Minibinder variants against the DnaA regulatory inactivator Hda

The target is Hda from a Gammaproteobacteria bacterium: MRGDSCGSAGNNWLRTEITAMDQLPLGVRLRERATFTAFVAGANVQVVQRLEALAAAGAGVIWLWGATGSGRSHLLQALCAAATGRAAFLPIKELRTLGPALFEGSEHARVVCVDDLDLLIGDGAAERALFALYRGVEERGAVLAVTAAAPPTAQSWALADIGSRFGASEVFQLRALDAVGELAALKLRAAARGLDLPEETATYLLRRFPRDMATLGRLLDEIDVASLAAQRRLTVPFVRGILGDP

The starting binder has 72 residues: MSEEEKRKKLKEKMEEFFDFVEEEAEKRGLEVNINIIGGHRAVVEIDGKEFLFTFDPDDELEASENDIKELL

Modelled complex:
Amino acid sequence: MRGDSCGSAGNNWLRTEITAMDQLPLGVRLRERATFTAFVAGANVQVVQRLEALAAAGAGVIWLWGATGSGRSHLLQALCAAATGRAAFLPIKELRTLGPALFEGSEHARVVCVDDLDLLIGDGAAERALFALYRGVEERGAVLAVTAAAPPTAQSWALADIGSRFGASEVFQLRALDAVGELAALKLRAAARGLDLPEETATYLLRRFPRDMATLGRLLDEIDVASLAAQRRLTVPFVRGILGDP
Amino acid sequence: MSEEEKRKKLKEKMEEFFDFVEEEAEKRGLEVNINIIGGHRAVVEIDGKEFLFTFDPDDELEASENDIKELL
């Protein structure tokens, strides 16, 4: 234990070492954030343009809904990364054990993103905290962007008032990419890492693994590390050897 | 100290610290990104380096501010 001579007050250096960052949910680590330039819009140009505008300035409440793999988490992360001012990115899947306190601190952000909000719907305490967040965002002229699997009107809200407010907000359905778009998106994310991913290998990955952004990102990271060490072309046999067949 | 008083004090500390970090980065021409992650925690990126800060109502910010100056 370090003695009392470290710094001014005892807890003033409680910042966690950088290595502790690997314990954080994937979406909160800034170095792994998705960007708008890495997103193939497909049929979603309108919502992308709206989010880019909100990243730059202004106010609004946005509800993005769509199927798994439609780009919901990517777009919220991109919004946070592009935001002028401070951002908050709150992946409910990772943070829900904090209960209603998970929203605390978000009042400092101009852009507040809540990923997979529907995981909280039906819980009265969580919904009251969400309502307080919503009101705070409106009062300070900030941005609230949330994602879910379905529109606000299809949710089983415990508190109808917050459901009605989201129902009156800007609600966008994310359209899934077709096979061509999915391939383009994977190759674009590979290129962002400096990887030259042949189409055959990209097709293999999309056939074998889940197509969500977190999974594909982890696969590309593993390939990136391994390809640097081996300095080889990213062929199907090579990538299969890296990622395994189990 | 009541829970409401703690929350108010934390709100003030976080605001003061974020203002400080942004001002220091601007003086040095460095880009800063602040991402609040809940539970009175934030990830701050300065000059490509990431730091996790957890705020406590009883902590003084001066040492944390000095640490940021040293890292910049």

The binder's first strand pairs with the target strand at A87 and F89. Its first helix lies across target E104 to H108 and presents acidic side chains to target R86. All structures and outcomes here are computed, not measured. Every change is made in the binder, and each variant is compared with the parent sequence, the best design so far.

1. N33K changes a first-strand residue that only grazes target L30. The result is a predicted gain, and K33 is carried forward. Lysine hydrogen-bonds to the target backbone at C80, A83 and G85, where its long, positive side chain probably suits carbonyls exposed at a helix end.

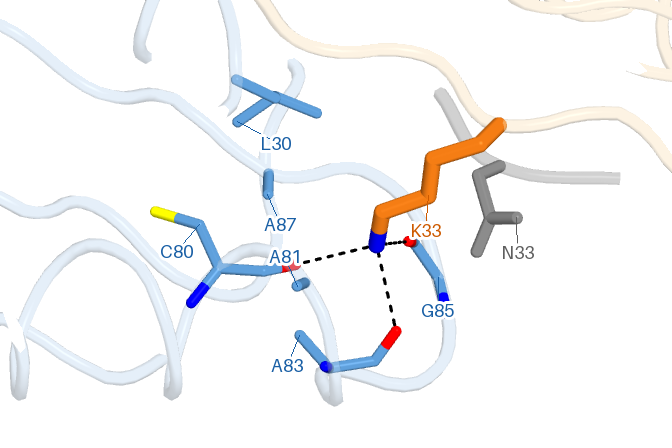
N33K, with the old side chain gray, the new one orange, and target residues including C80, A83 and G85 blue. Only one of the repeated predictions is pictured each time, with dashes for its possible hydrogen bonds; only those that persist from model to model count as bonds in the text.

2. K11Y replaces a first-helix lysine lying against target E107 and H108. It is expected to reduce affinity and is dropped. Tyrosine contacts target E104, G105 and E107, while binder H40 loses target E104 and binder I36 loses target A109. The large ring may displace its neighbors.

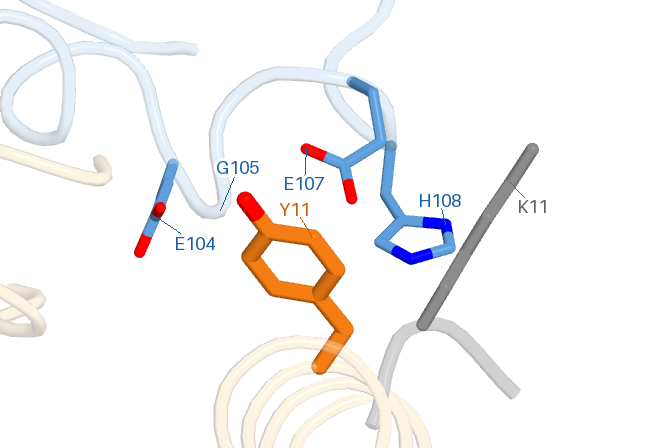
K11Y beside target E104, G105, E107 and H108.

3. G39K adds a side chain in a loop that skims target L98, A101, L102 and E104. Predicted affinity is essentially unchanged, so glycine stays. Lysine touches target L98 and forms a backbone hydrogen bond with target E104, without evident benefit.

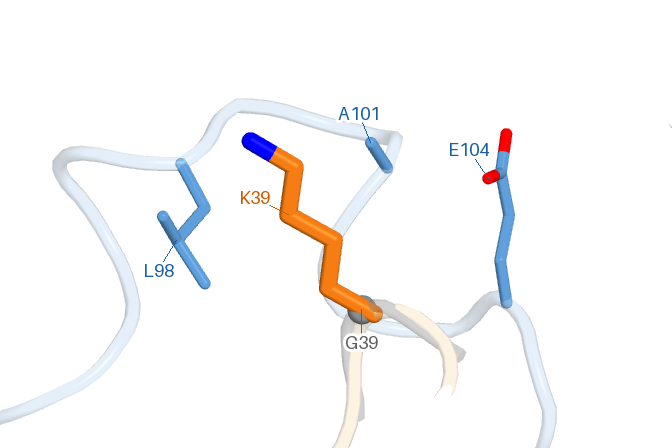
G39K beside target L98, A101 and E104.

4. R7K, D59K, E60P and D67E come together. Binder R7 forms a salt bridge with target E104, loop residues D59 and E60 brush target R15 and G10, and second-helix D67 rests on target W13 and L14. A predicted gain brings all four into the parent sequence. The binder shifts, and K7 keeps the bridge while also packing against E104; the other three make little or no contact. No single change can be credited.

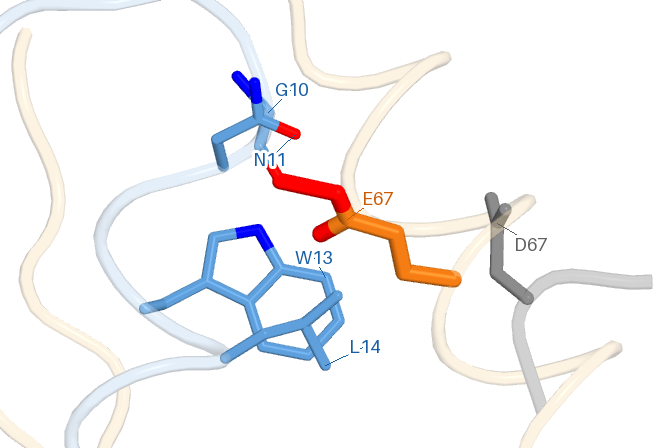
D67E near target G10, N11, W13 and L14, with the old binder overlaid on the new pose.

5. K33L, I36M, R41Y and E50M span the binder's three strands. K33 bonds to the target backbone, and I36 pairs with target A87 and F89 while nestling against A88, G105, H108 and A109. Binder R41 grazes target L95, and binder E50 bridges to target R29 and R33. The predicted loss is large, and the set is discarded. No reliable binding arrangement emerges, so lost polar bonds and disturbed packing are only possible causes.

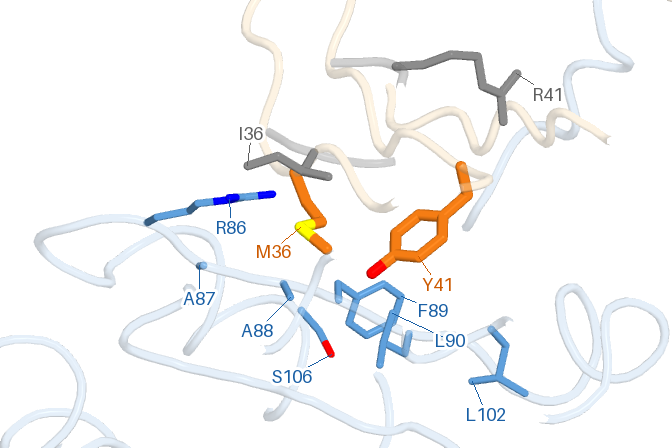
I36M and R41Y with target R86 to L90, L102 and S106.

6. K59D restores the original aspartate at a loop position just touching target N12. The prediction holds level, and K59 remains. The binder shifts and D59 brushes target N11. This suggests that the charge reversal here contributes little to variant 4.

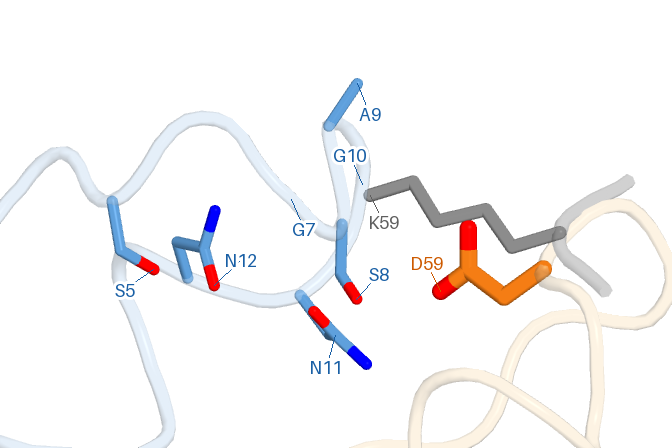
K59D beside target S5 and G7 to N12.

7. L71M alters a second-helix residue with no stable target contact. Expected affinity is about the same, and the change is not kept. Although the binder repositions, methionine finds no lasting partner either.

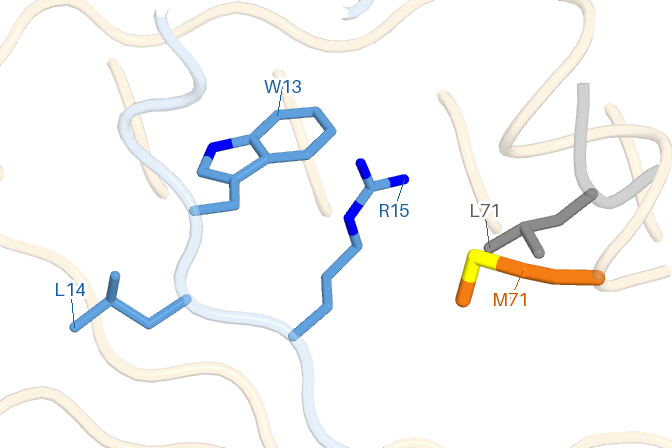
L71M with target W13, L14 and R15.

8. N35L replaces a first-strand asparagine in marginal contact with target C80 and A87. It is expected to enhance affinity and joins the parent sequence. Leucine packs against target V28, C80, A87 and A88, a nonpolar patch that likely suits a hydrocarbon better than an amide. Binder E45 and E50 also pick up contacts with target L30.

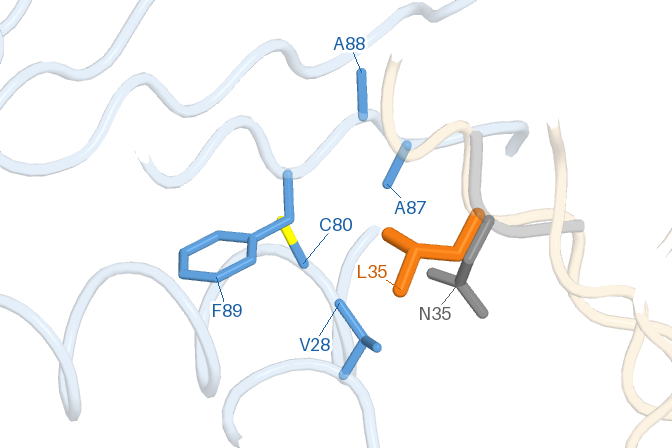
N35L among target V28, C80, A87, A88 and F89.

9. K11H swaps the lysine now resting on target E107. There is no appreciable predicted change, so the parent sequence stands. Histidine touches and hydrogen-bonds to target E107 and H108, but these added contacts bring no apparent advantage.

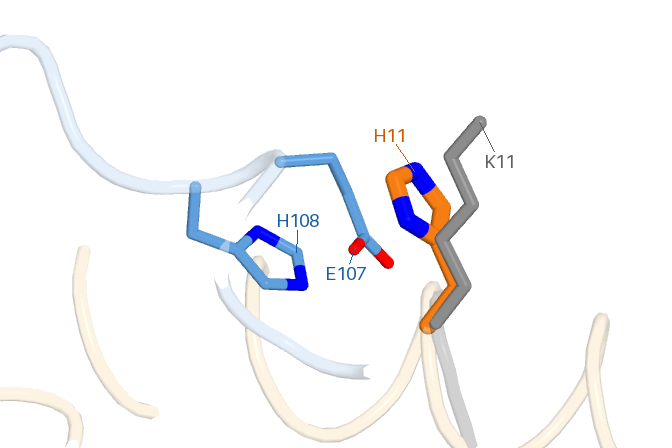
K11H beside target E107 and H108.

10. A63S adds a hydroxyl at a second-helix position lacking a steady target partner. The variant is neutral in prediction and is set aside. The binder shifts, but serine stays out of contact too, which probably explains the indifference.

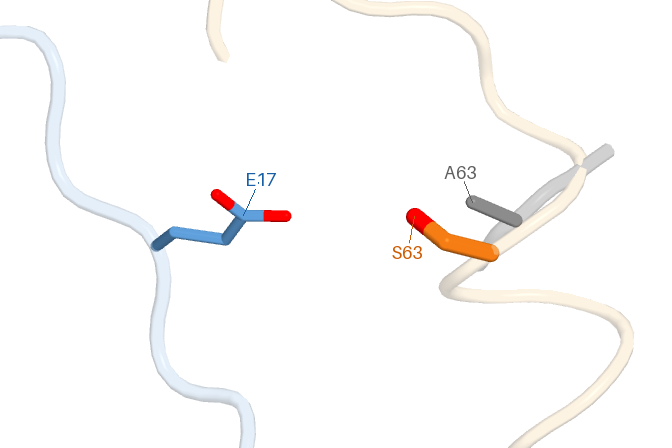
A63S and target E17, with the old binder overlaid on the new pose.

11. F18T removes a first-helix ring that lies against target R86 and H108. A large predicted loss follows, and F18 stays. Threonine touches and hydrogen-bonds to R86 but misses H108. Binder M14 also loses target H108, and binder E15 loses its bridge to target R86. The ring probably organizes both target side chains for the surrounding contacts.

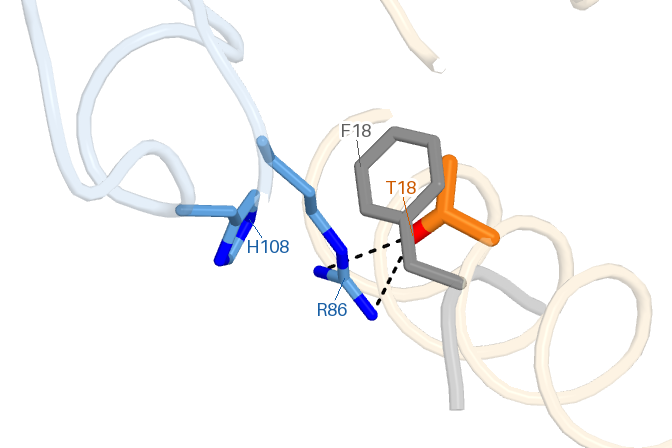
F18T beside target R86 and H108.

12. K9I, K11R, V43S and L71A are combined. Binder K9 has no lasting contact, while K11, V43 and L71 rest on target E107, L24 and L14, respectively. Together they are expected to enhance affinity, and all are carried forward. In a shifted pose, R11 keeps E107 and adds a backbone hydrogen bond to target H108, while binder K33 gains target A81. The other three changed residues make no steady contact. Arginine may contribute, but its effect is not isolated.

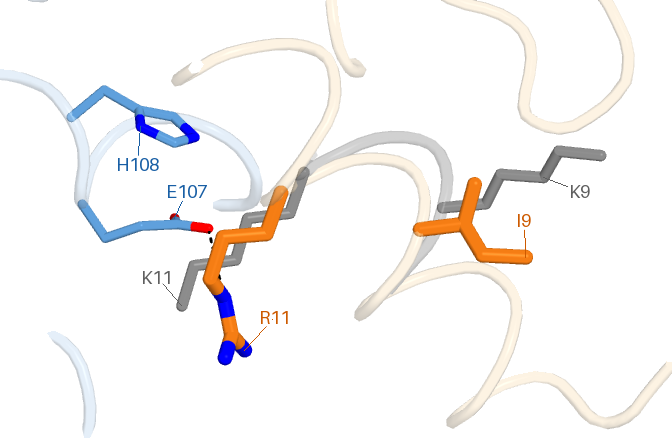
K11R and K9I with target E107 and H108.

13. K7L, E15K, D19L and I36A alter the first helix and strand. Binder K7 bridges to target E104, and binder E15 and D19 to target R86, with E15 also bonding to target H108. Binder I36 sits against target A88, G105 and H108. The variant is rejected with a large predicted loss. Its placement is uncertain, but removing salt bridges, putting a positive charge near R86 and shrinking I36 could each contribute.

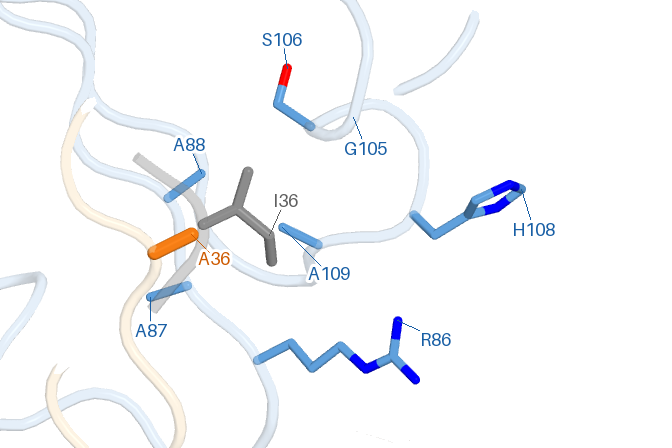
I36A with target R86 to A88, G105, S106, H108 and A109.

14. E15N, K33T, L35F and I36Y change the helix glutamate that holds target R86 and H108, plus three strand residues contacting target C80, A87, A88 and their surroundings. They are expected to reduce affinity sharply, and none is kept. The binder shifts, with F35 on target A87 and F89 and Y36 preserving the strand pairing, but N15, T33 and binder M14 lose their contacts. The two rings may push the helix away.

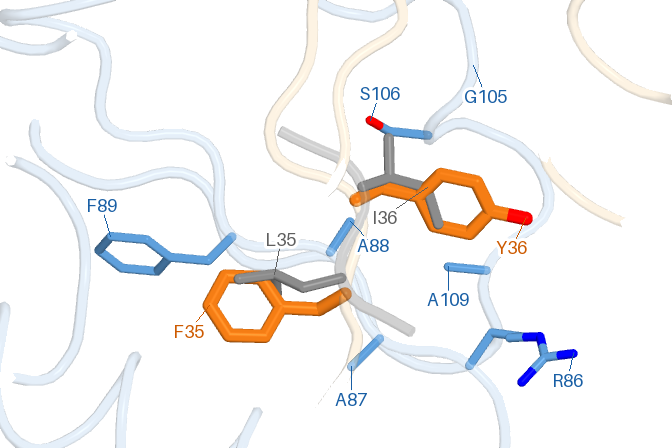
I36Y and L35F with target R86 to F89, G105, S106 and A109.

15. K7A, F18Y, H40N and R41A come next. Binder K7 and H40 engage target E104, binder F18 covers target R86 and H108, and binder R41 skims target P25 and L95. The outcome is a predicted loss, leaving the parent sequence in place. As the pose shifts, Y18 keeps both partners, N40 retains a hydrogen bond to E104, and A41 meets target M21. A7 loses contact, so a looser hold on E104 is one plausible cause.

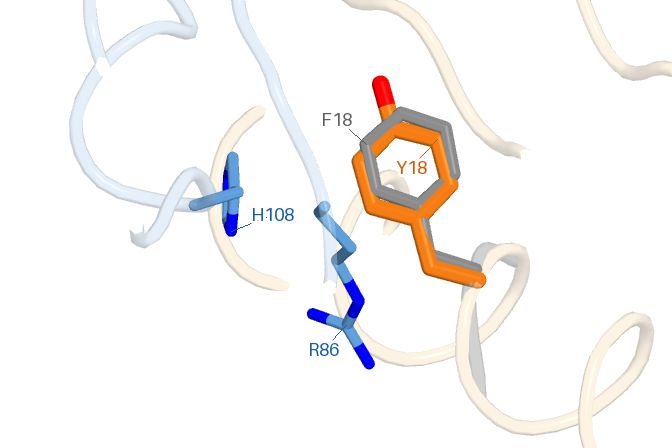
F18Y beside target R86 and H108.

16. R11M, F18M, L35A and L52F are made together. Binder R11 and F18 between them cover target R86, E107 and H108; binder L35 sits on target C80, A87 and A88; binder L52 has no stable partner. This brings a large predicted loss, and the set is dropped. The complex cannot be modelled with confidence. Losing the F18 ring and L35 packing would fit variants 11 and 8, though neither is isolated here.

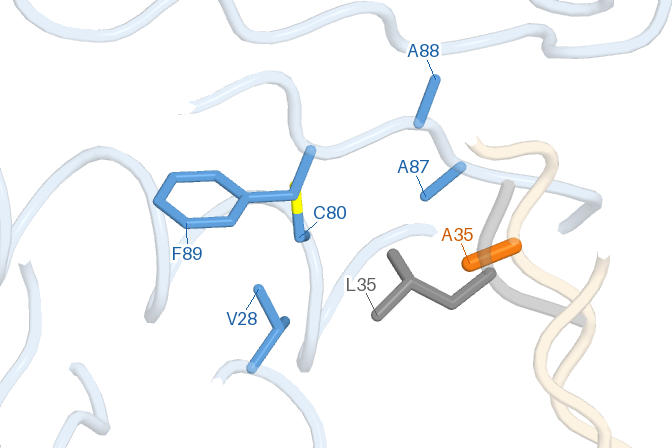
L35A with target V28, C80 and A87 to F89, the variant overlaid on the earlier design's pose.

17. K33Y, G38V, R41I and E50D all fall in the binder's sheet. K33 bonds to the backbone of target C80 and A83, E50 bridges to target R29, and G38 and R41 touch the target only lightly. The combination is expected to reduce affinity and is not adopted. In a shifted pose, Y33 keeps the C80 bond and lies on target R31, A81 and A87, while V38 meets target L95. I41 grazes target E17 and D50 disengages. The new packing may not repay the lost polar bonds.

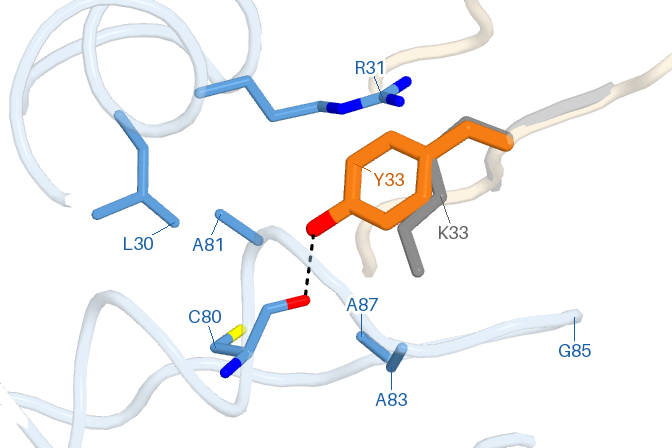
K33Y near target R31, C80, A81, A83 and A87, with the old binder overlaid on the new pose.

18. M14L, E15Q, I36L and S43D change three residues that contact target H108, plus a serine without steady contacts; E15 also bridges to target R86. Predicted affinity falls steeply, and the parent sequence is retained. The binder moves, L14 turns to target E104, and L36 keeps the strand pairing but leaves H108. Q15 holds H108 without the R86 bridge, and D43 stays free. Poorer packing around H108 and the missing charge are likely contributors.

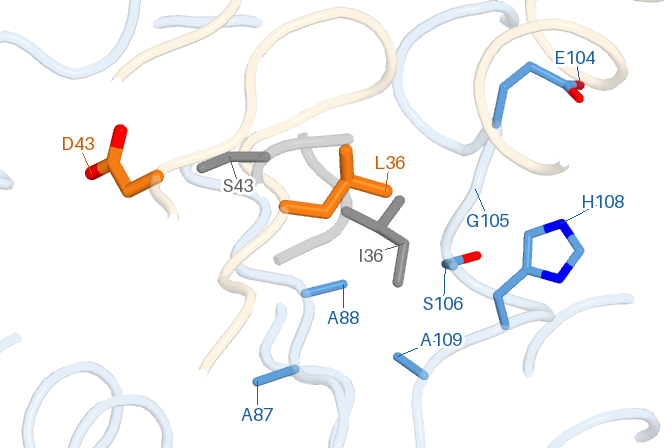
I36L and S43D with target A87, A88, E104 to S106, H108 and A109.

The best design is variant 12, a large predicted gain over the start, with a confidently modelled interface: MSEEEKKKILREKMEEFFDFVEEEAEKRGLEVKILIIGGHRASVEIDGKEFLFTFDPDKPLEASENEIKEAL

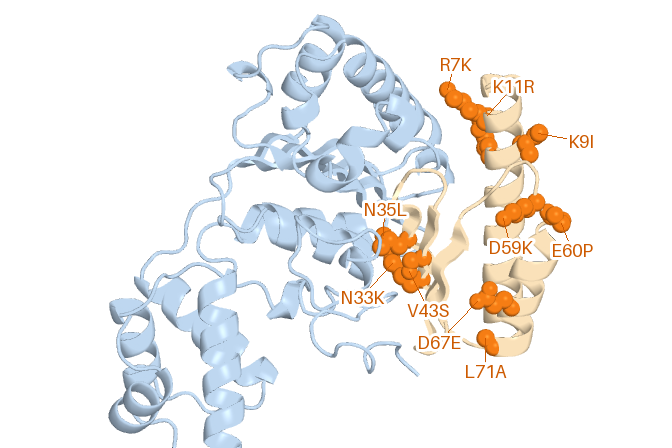
The final complex, with the target pale blue, the binder pale orange, and side chains that differ from the start as orange spheres.

The predictions favor a binder strand that pairs with target A87 and F89 through I34 and I36. Along it, they favor lysine at 33 to reach the target backbone at C80 and A83, and leucine at 35 for the nonpolar patch at target C80, A87 and A88. Each is supported by a single change. Isoleucine is the safest choice at 36: every replacement accompanies a large predicted loss, though always alongside other changes.

On the binder's first helix, they favor an aromatic ring at 18 against target R86 and H108, with binder M14 packing alongside and acidic residues at 15, 19 and 22 facing R86. Binder K7 and H40 hold target E104, binder R11 lies on target E107, and binder E50 bridges to target R29. Single changes at binder positions 39, 59, 63 and 71 make little predicted difference. The predictions argue against shrinking residue 18, placing tyrosine at 11, and combinations that crowd the pairing strand with rings or remove the charged partners of target R86 and E104.